# An antibody Fv against a Shewanella DUF1488 protein

This site on a DUF1488 domain-containing protein from Shewanella posed a problem of mixed chemistry. Serines, threonines and a lysine lay among hydrophobic side chains, so an antibody had to cover greasy surface while satisfying the polar groups beside it. All structures and binding outcomes here were computed, and none was tested by experiment.

Target: MNQNLIFGDDVTALESAVRFSAQQQGQVIQCLISFSSLTKLSSLLVTVNNAVTVFEQIRFDIEELAEKAIKDELFEDDGSILL

Starting Fv: VH: EVQLQESGPSLVKPSQTLSLTCSVTGDPISLHLWSWIRKFPGNKLEYMGYIFPDGDTDYHPSLKSRISITRDTSKNQHYLQLSSVTTEDTATYYCANQNKEYWGEGTLVTVSA VL: DIVLTQSPATLSVTPGDSVSLSCRASQSVESVLHWYQQKSHESPRLLIKYASTRLSGIPSRFSGSGSGTDFTLSINSVETEDFGMYFCQQGLRVPLTFGGGTKLEIK

In silico complex, binder last:
Amino acid sequence: MNQNLIFGDDVTALESAVRFSAQQQGQVIQCLISFSSLTKLSSLLVTVNNAVTVFEQIRFDIEELAEKAIKDELFEDDGSILL
Amino acid sequence: EVQLQESGPSLVKPSQTLSLTCSVTGDPISLHLWSWIRKFPGNKLEYMGYIFPDGDTDYHPSLKSRISITRDTSKNQHYLQLSSVTTEDTATYYCANQNKEYWGEGTLVTVSA
Amino acid sequence: DIVLTQSPATLSVTPGDSVSLSCRASQSVESVLHWYQQKSHESPRLLIKYASTRLSGIPSRFSGSGSGTDFTLSINSVETEDFGMYFCQQGLRVPLTFGGGTKLEIK
């Protein structure tokens, strides 16, 4: 049970979400946070043009949410985390 | 060419629910961010809320307790519901797309006894 | 909420005049400020996005400038088709807000 999560630098804006990754015990977990969720968390209207900037501004809050979702085993059918 | 058309009752009584439909042609609604905007007498415009491509919503805080924006992607329509209306909700209601490049024609809704 | 204050409320001009419309934000909206035109009995029409980017099909006599809290829409040599309402709108922070409008009318 080595449960430390490491979040990578691979933050990428998609059409309606930001994709990032976590590692747990060498396994890569793909994470997505929707522009809607980013908007609600940041109070900034998130679009493809500002999504990565907004993500980085509130990165620690997003990683905390992802860690909780992983701990609670809230994986999608494809093994990803959707926030 | 994208076209938007609002429809619904033009007269609603106080305390009732205002229900409007935005019908979209020319683009699938699931590809864009759509919003509802209203214009009060006196030319004041108010953003009411919007629906993201994934179907999630965000609402103006003053309206959160009585607004609902939903959609039916198979009919290519968005819906606005505003409950417990008062005469202060009298306005022209518009739907619009993500860059506000396409606006519907607007529909005047009067709230009166 | 970010308040957008437009001035003047009404601007009376003769076709051919050049005008500037002001929009001031209560806090910085960076460059996420958009300008709309609304003529009588028509829906709003987006003219300028992101403070200075003119949409395709908008005449070159329209231009926008500013950042932060102070923004200007300029119309060089007003034409008769330009009369109507002009609104600014900030798109940075929810809730999104509009200014109160400037009415451009014929003198």

Numbering runs sequentially along each chain. H: and L: mark the binder's heavy and light chains, and target residues have no prefix.

Initially, CDR-H2 lay against the target helix bearing F35, S36, T39 and K40, while CDR-L3 followed the loop from S43 to L45. Each mutant was compared with the baseline, the best design up to that point.

## The helix face and L45

For H:F52→R, the predicted outcome was a large loss of affinity. The CDR-H2 phenylalanine had rested against F35, S36 and T39, and with arginine no reliable complex emerged. A flexible, charged chain was probably a poor substitute for a flat ring there.

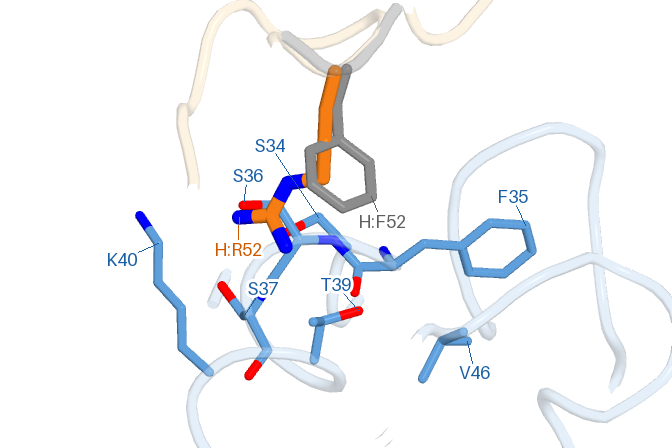
H:F52→R overlaid on the earlier pose near F35, S36 and T39, with the old side chain gray, the new one orange and target residues blue. Throughout, dashed lines are the polar contacts of just the one model drawn; the discussion ignores those that don't recur across predictions.

H:Y50→S with L:L96→P likely made a far poorer binder than the baseline. Both original side chains, from CDR-H2 and CDR-L3, had leaned on L45, and the mutant could not be placed with confidence. Shortening both may have uncovered that leucine, though neither swap could be blamed alone.

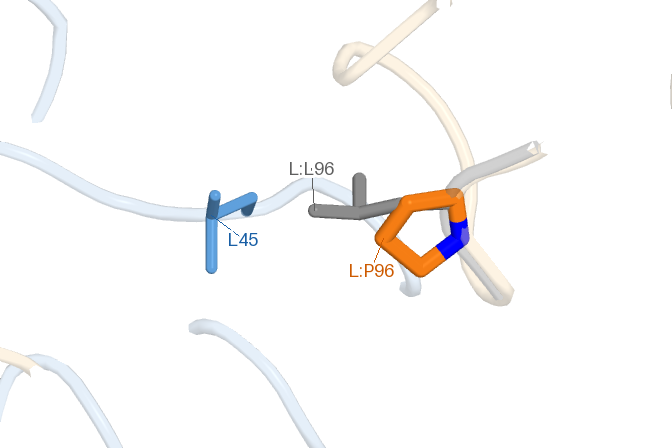
L:L96→P overlaid on the earlier pose beside L45.

H:D56→G, in CDR-H2, was predicted to enhance affinity and became the baseline. The aspartate had hydrogen-bonded to S36 and formed a salt bridge with K40, whereas glycine only grazed S36. However, H:D54 gained hydrogen bonds to S34 and S36, and H:F52 reached L45. Glycine may have let the loop settle into a fit worth more than the salt bridge.

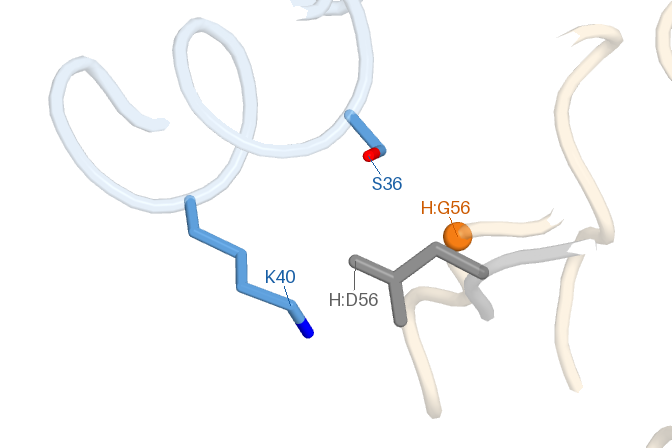
H:D56→G with S36 and K40.

## CDR-L3 and the target loop

L:L96→K brought a steep predicted loss of affinity. Leucine's contact with L45 gave way to an uncertain pose, plausibly because a charge was costly to bury against that hydrocarbon.

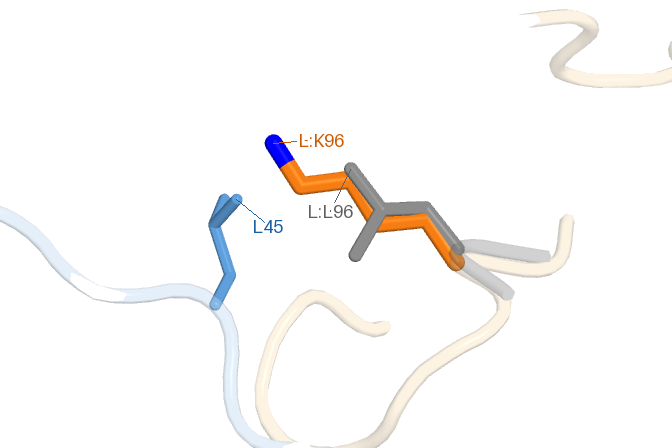
L:L96→K overlaid on the earlier pose beside L45.

L:L92→H was likely on par with the baseline and was not kept. Like leucine, histidine lay against L44 and preserved the backbone-to-backbone hydrogen bond with L45, an interaction that needs no particular side chain.

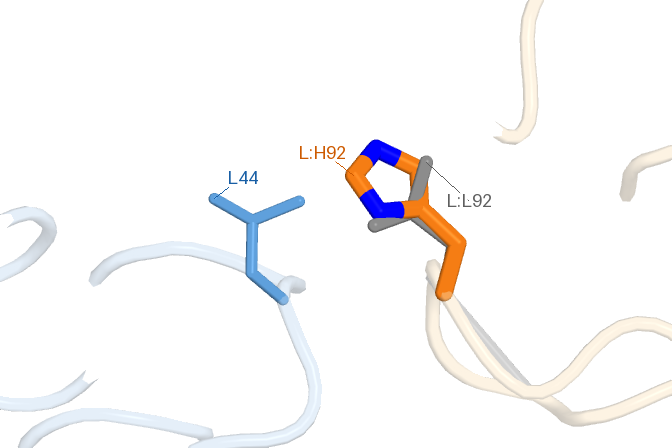
L:L92→H beside L44.

H:L33→D together with L:L92→H was predicted to be affinity-enhancing, and both were carried forward. In CDR-H1, leucine had brushed L45, while aspartate made no lasting target contact. L:H92 behaved as before, H:Y50 firmed up against L45, and L:R93 slipped off L44. Since histidine alone had been neutral, the gain pointed to H:L33→D, at least in this pairing, though the contacts did not clearly explain it.

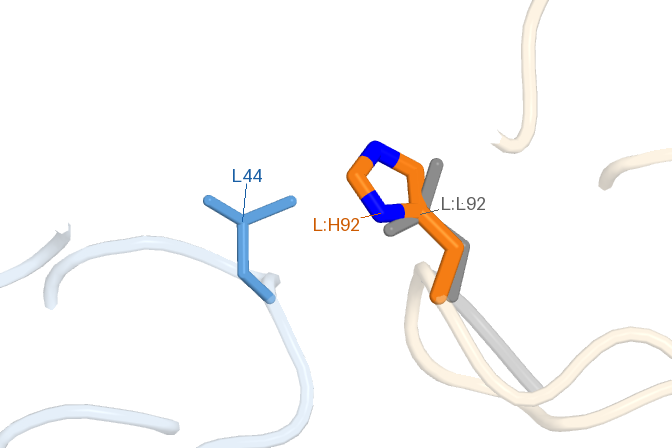
L:L92→H, from the double mutant, beside L44.

For L:V94→E, the prediction was a large drop in affinity. Valine had nestled among T39, S43 and L45, its backbone hydrogen-bonded to that of S43. Glutamate left no dependable pose, suggesting that this niche could not accommodate a carboxylate.

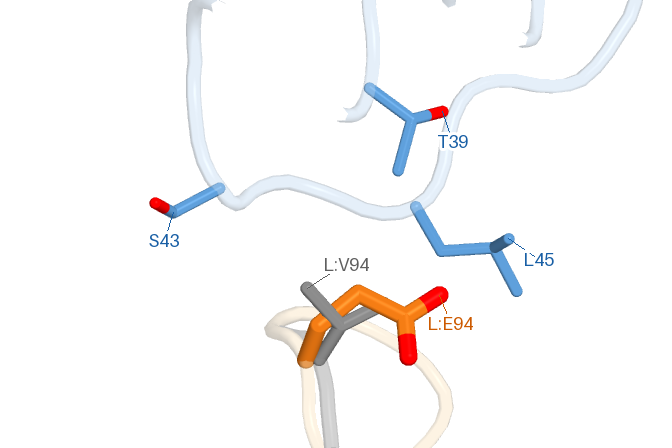
L:V94→E with T39, S43 and L45.

## Side chains at the helix and its neighboring strand

H:F52→L likely gave a much weaker binder than the baseline. The ring had spanned F35, S36, T39 and L45, and leucine yielded no convincing complex. Taken with the arginine result, this suggested a need for a broad aromatic face, beyond simple hydrophobicity.

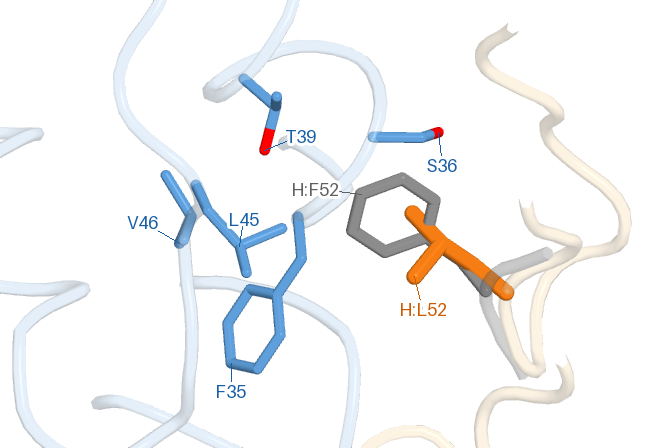
H:F52→L with F35, S36, T39 and L45.

L:V94→I came out as affinity-preserving in the prediction, and valine stayed. Isoleucine kept the contacts with T39, S43 and L45 and the backbone bond, while L:R93 returned to L44. The niche apparently accepted another nonpolar, beta-branched residue without rewarding the extra carbon.

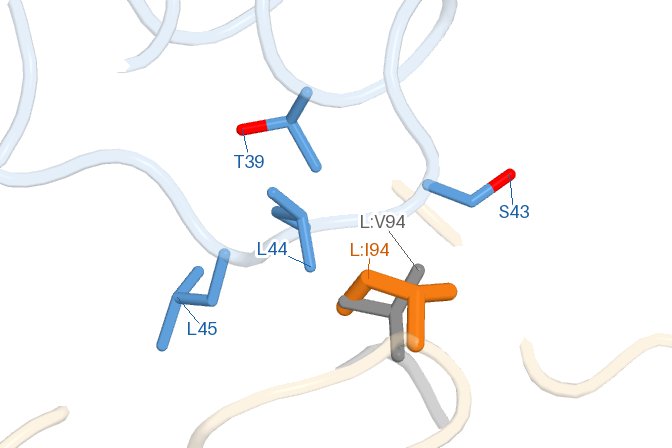
L:V94→I with T39, S43, L44 and L45.

With H:D54→N, the computed result was a severe loss of affinity. This CDR-H2 aspartate had hydrogen-bonded to S34, on the strand, and to S36, but asparagine hardly reached either. The pose shifted, and H:T57 lost its backbone hydrogen bond to K40. The two side chains are similar in size, so the serines probably needed the charged carboxylate as an acceptor.

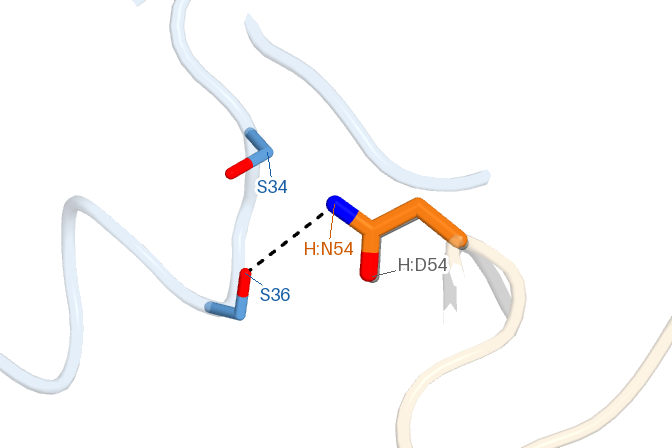
H:D54→N with S34 and S36.

H:F52→Y was likely a poorer binder than the baseline, though less drastically so than the earlier swaps here. Tyrosine still covered F35 and S36 and made hydrogen bonds to T39 and the V46 backbone, but lost the close packing with T39 and L45. H:D54 also replaced H:P53 against S16. The ring seemed to preserve binding in the model, while the new polar bonds apparently failed to repay the lost packing.

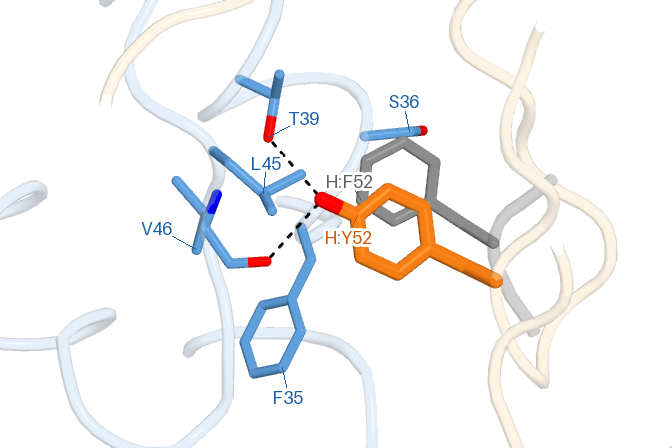
H:F52→Y with F35, S36, T39, L45 and V46.

## The light chain around L45

The pair L:Y50→Q and L:L96→H was predicted to lower affinity sharply. The CDR-L2 tyrosine had hydrogen-bonded to N49, and the leucine had touched L45. The mutant had no trustworthy pose, and either swap, or both, could have been responsible.

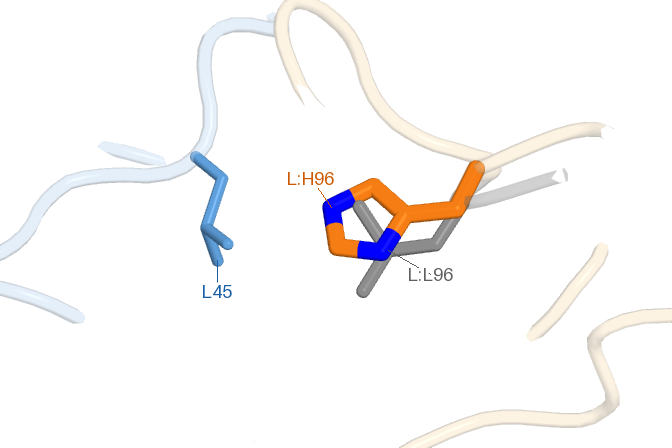
L:L96→H beside L45.

For L:R93→P, the expected outcome was a major loss of affinity. Arginine had only skimmed the stretch from S42 to L45, yet proline left the complex unresolved. Proline restricts the backbone and removes its amide hydrogen, so it may have distorted CDR-L3 between the residues that bonded to the target's main chain.

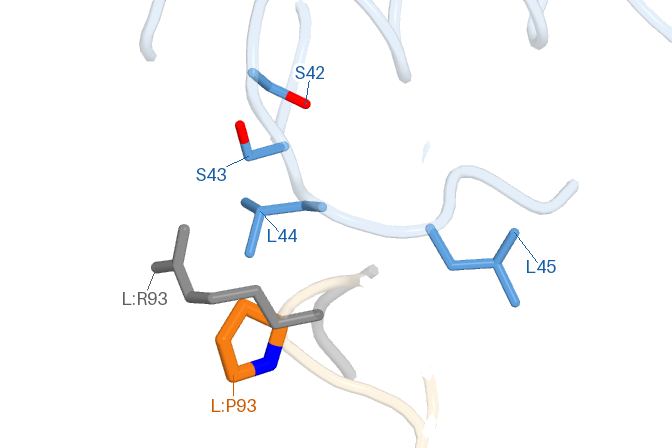
L:R93→P overlaid on the earlier pose beside S42, S43, L44 and L45.

L:L96→W likely produced a far weaker binder than the baseline. Leucine's fit against L45 was replaced by no well-defined arrangement. Tryptophan is hydrophobic but bulky, so together with lysine it suggested that this spot required both a modest size and a nonpolar surface.

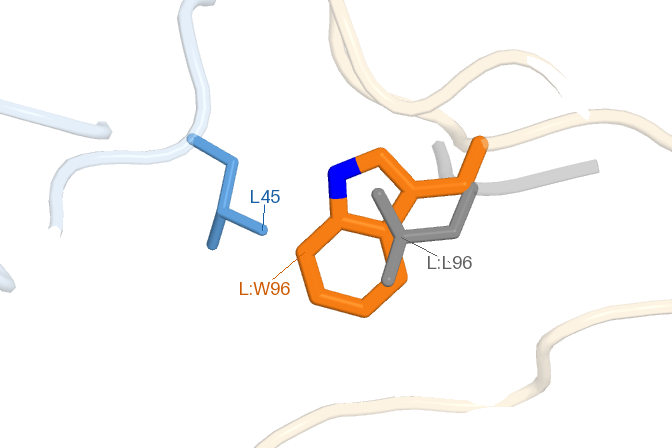
L:L96→W beside L45.

## CDR-H2 from S16 to K40

H:D54→Y with H:T57→W was predicted to be strongly affinity-lowering. The original residues had hydrogen-bonded to the S34 and S36 pair and, through the threonine backbone, to K40. No credible pose remained. Losing the carboxylate could account for this, as with asparagine, but the tryptophan's share was unknown.

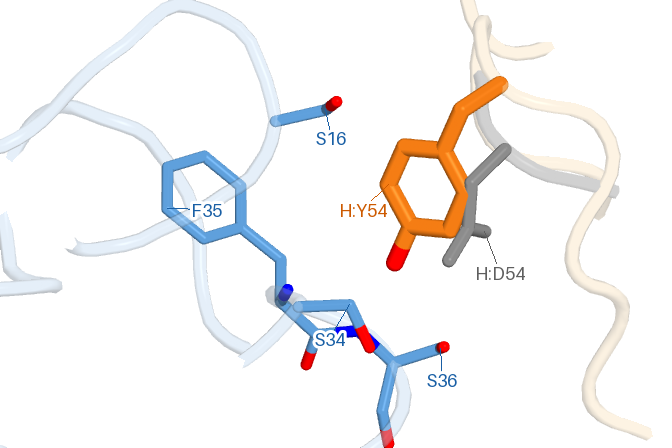
H:D54→Y overlaid on the earlier pose near S16, S34, F35 and S36.

For H:P53→I, the predicted outcome was a large gain of affinity, and the swap was kept. Isoleucine sat against S16 as proline had, while neighboring H:D54 added packing against S34 and a hydrogen bond to the S36 backbone. Releasing proline's constraint may have let the aspartate seat more closely.

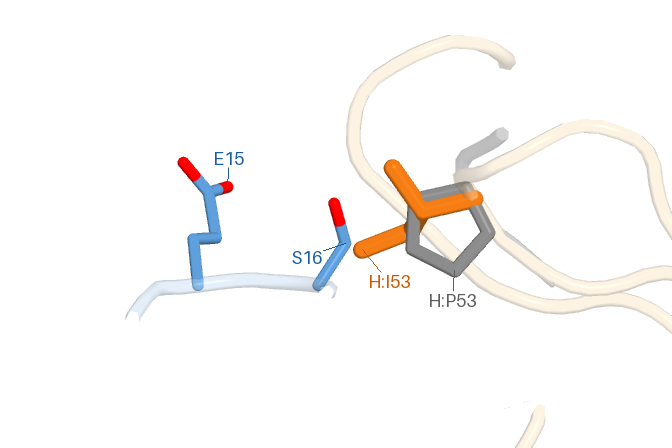
H:P53→I with E15 and S16.

## The assembled interface

The best design carried H:L33→D, H:P53→I, H:D56→G and L:L92→H. It was predicted to bind far better than the starting Fv, with a confidently modelled interface.

Final Fv: VH: EVQLQESGPSLVKPSQTLSLTCSVTGDPISLHDWSWIRKFPGNKLEYMGYIFIDGGTDYHPSLKSRISITRDTSKNQHYLQLSSVTTEDTATYYCANQNKEYWGEGTLVTVSA VL: DIVLTQSPATLSVTPGDSVSLSCRASQSVESVLHWYQQKSHESPRLLIKYASTRLSGIPSRFSGSGSGTDFTLSINSVETEDFGMYFCQQGHRVPLTFGGGTKLEIK

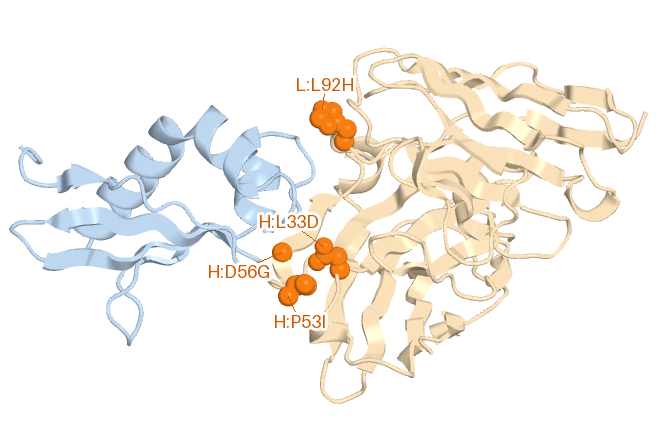
The final complex, with the target pale blue, the binder pale orange and side chains that differ from the start as orange spheres.

## What this target wants

The predictions favored a nonpolar enclosure for L45, built from H:Y50, H:F52, L:V94 and L:L96. Phenylalanine suited H:52, where it also covered the helix. Valine or isoleucine suited L:94, and leucine was the best residue tried at L:96. CDR-L3 paired with the backbone of S43 and L45, with leucine or histidine acceptable at L:92.

On the polar side, the models favored aspartate at H:54, engaging S34, S36 and the nearby backbone, supported by isoleucine at H:53 and glycine at H:56. Aspartate at H:33 appeared to help indirectly, and the K40 salt bridge was dispensable.

The predictions argued against charges at H:52, L:94 or L:96, leucine or tyrosine at H:52, extra bulk at L:96, proline at L:93, and giving up the H:54 carboxylate.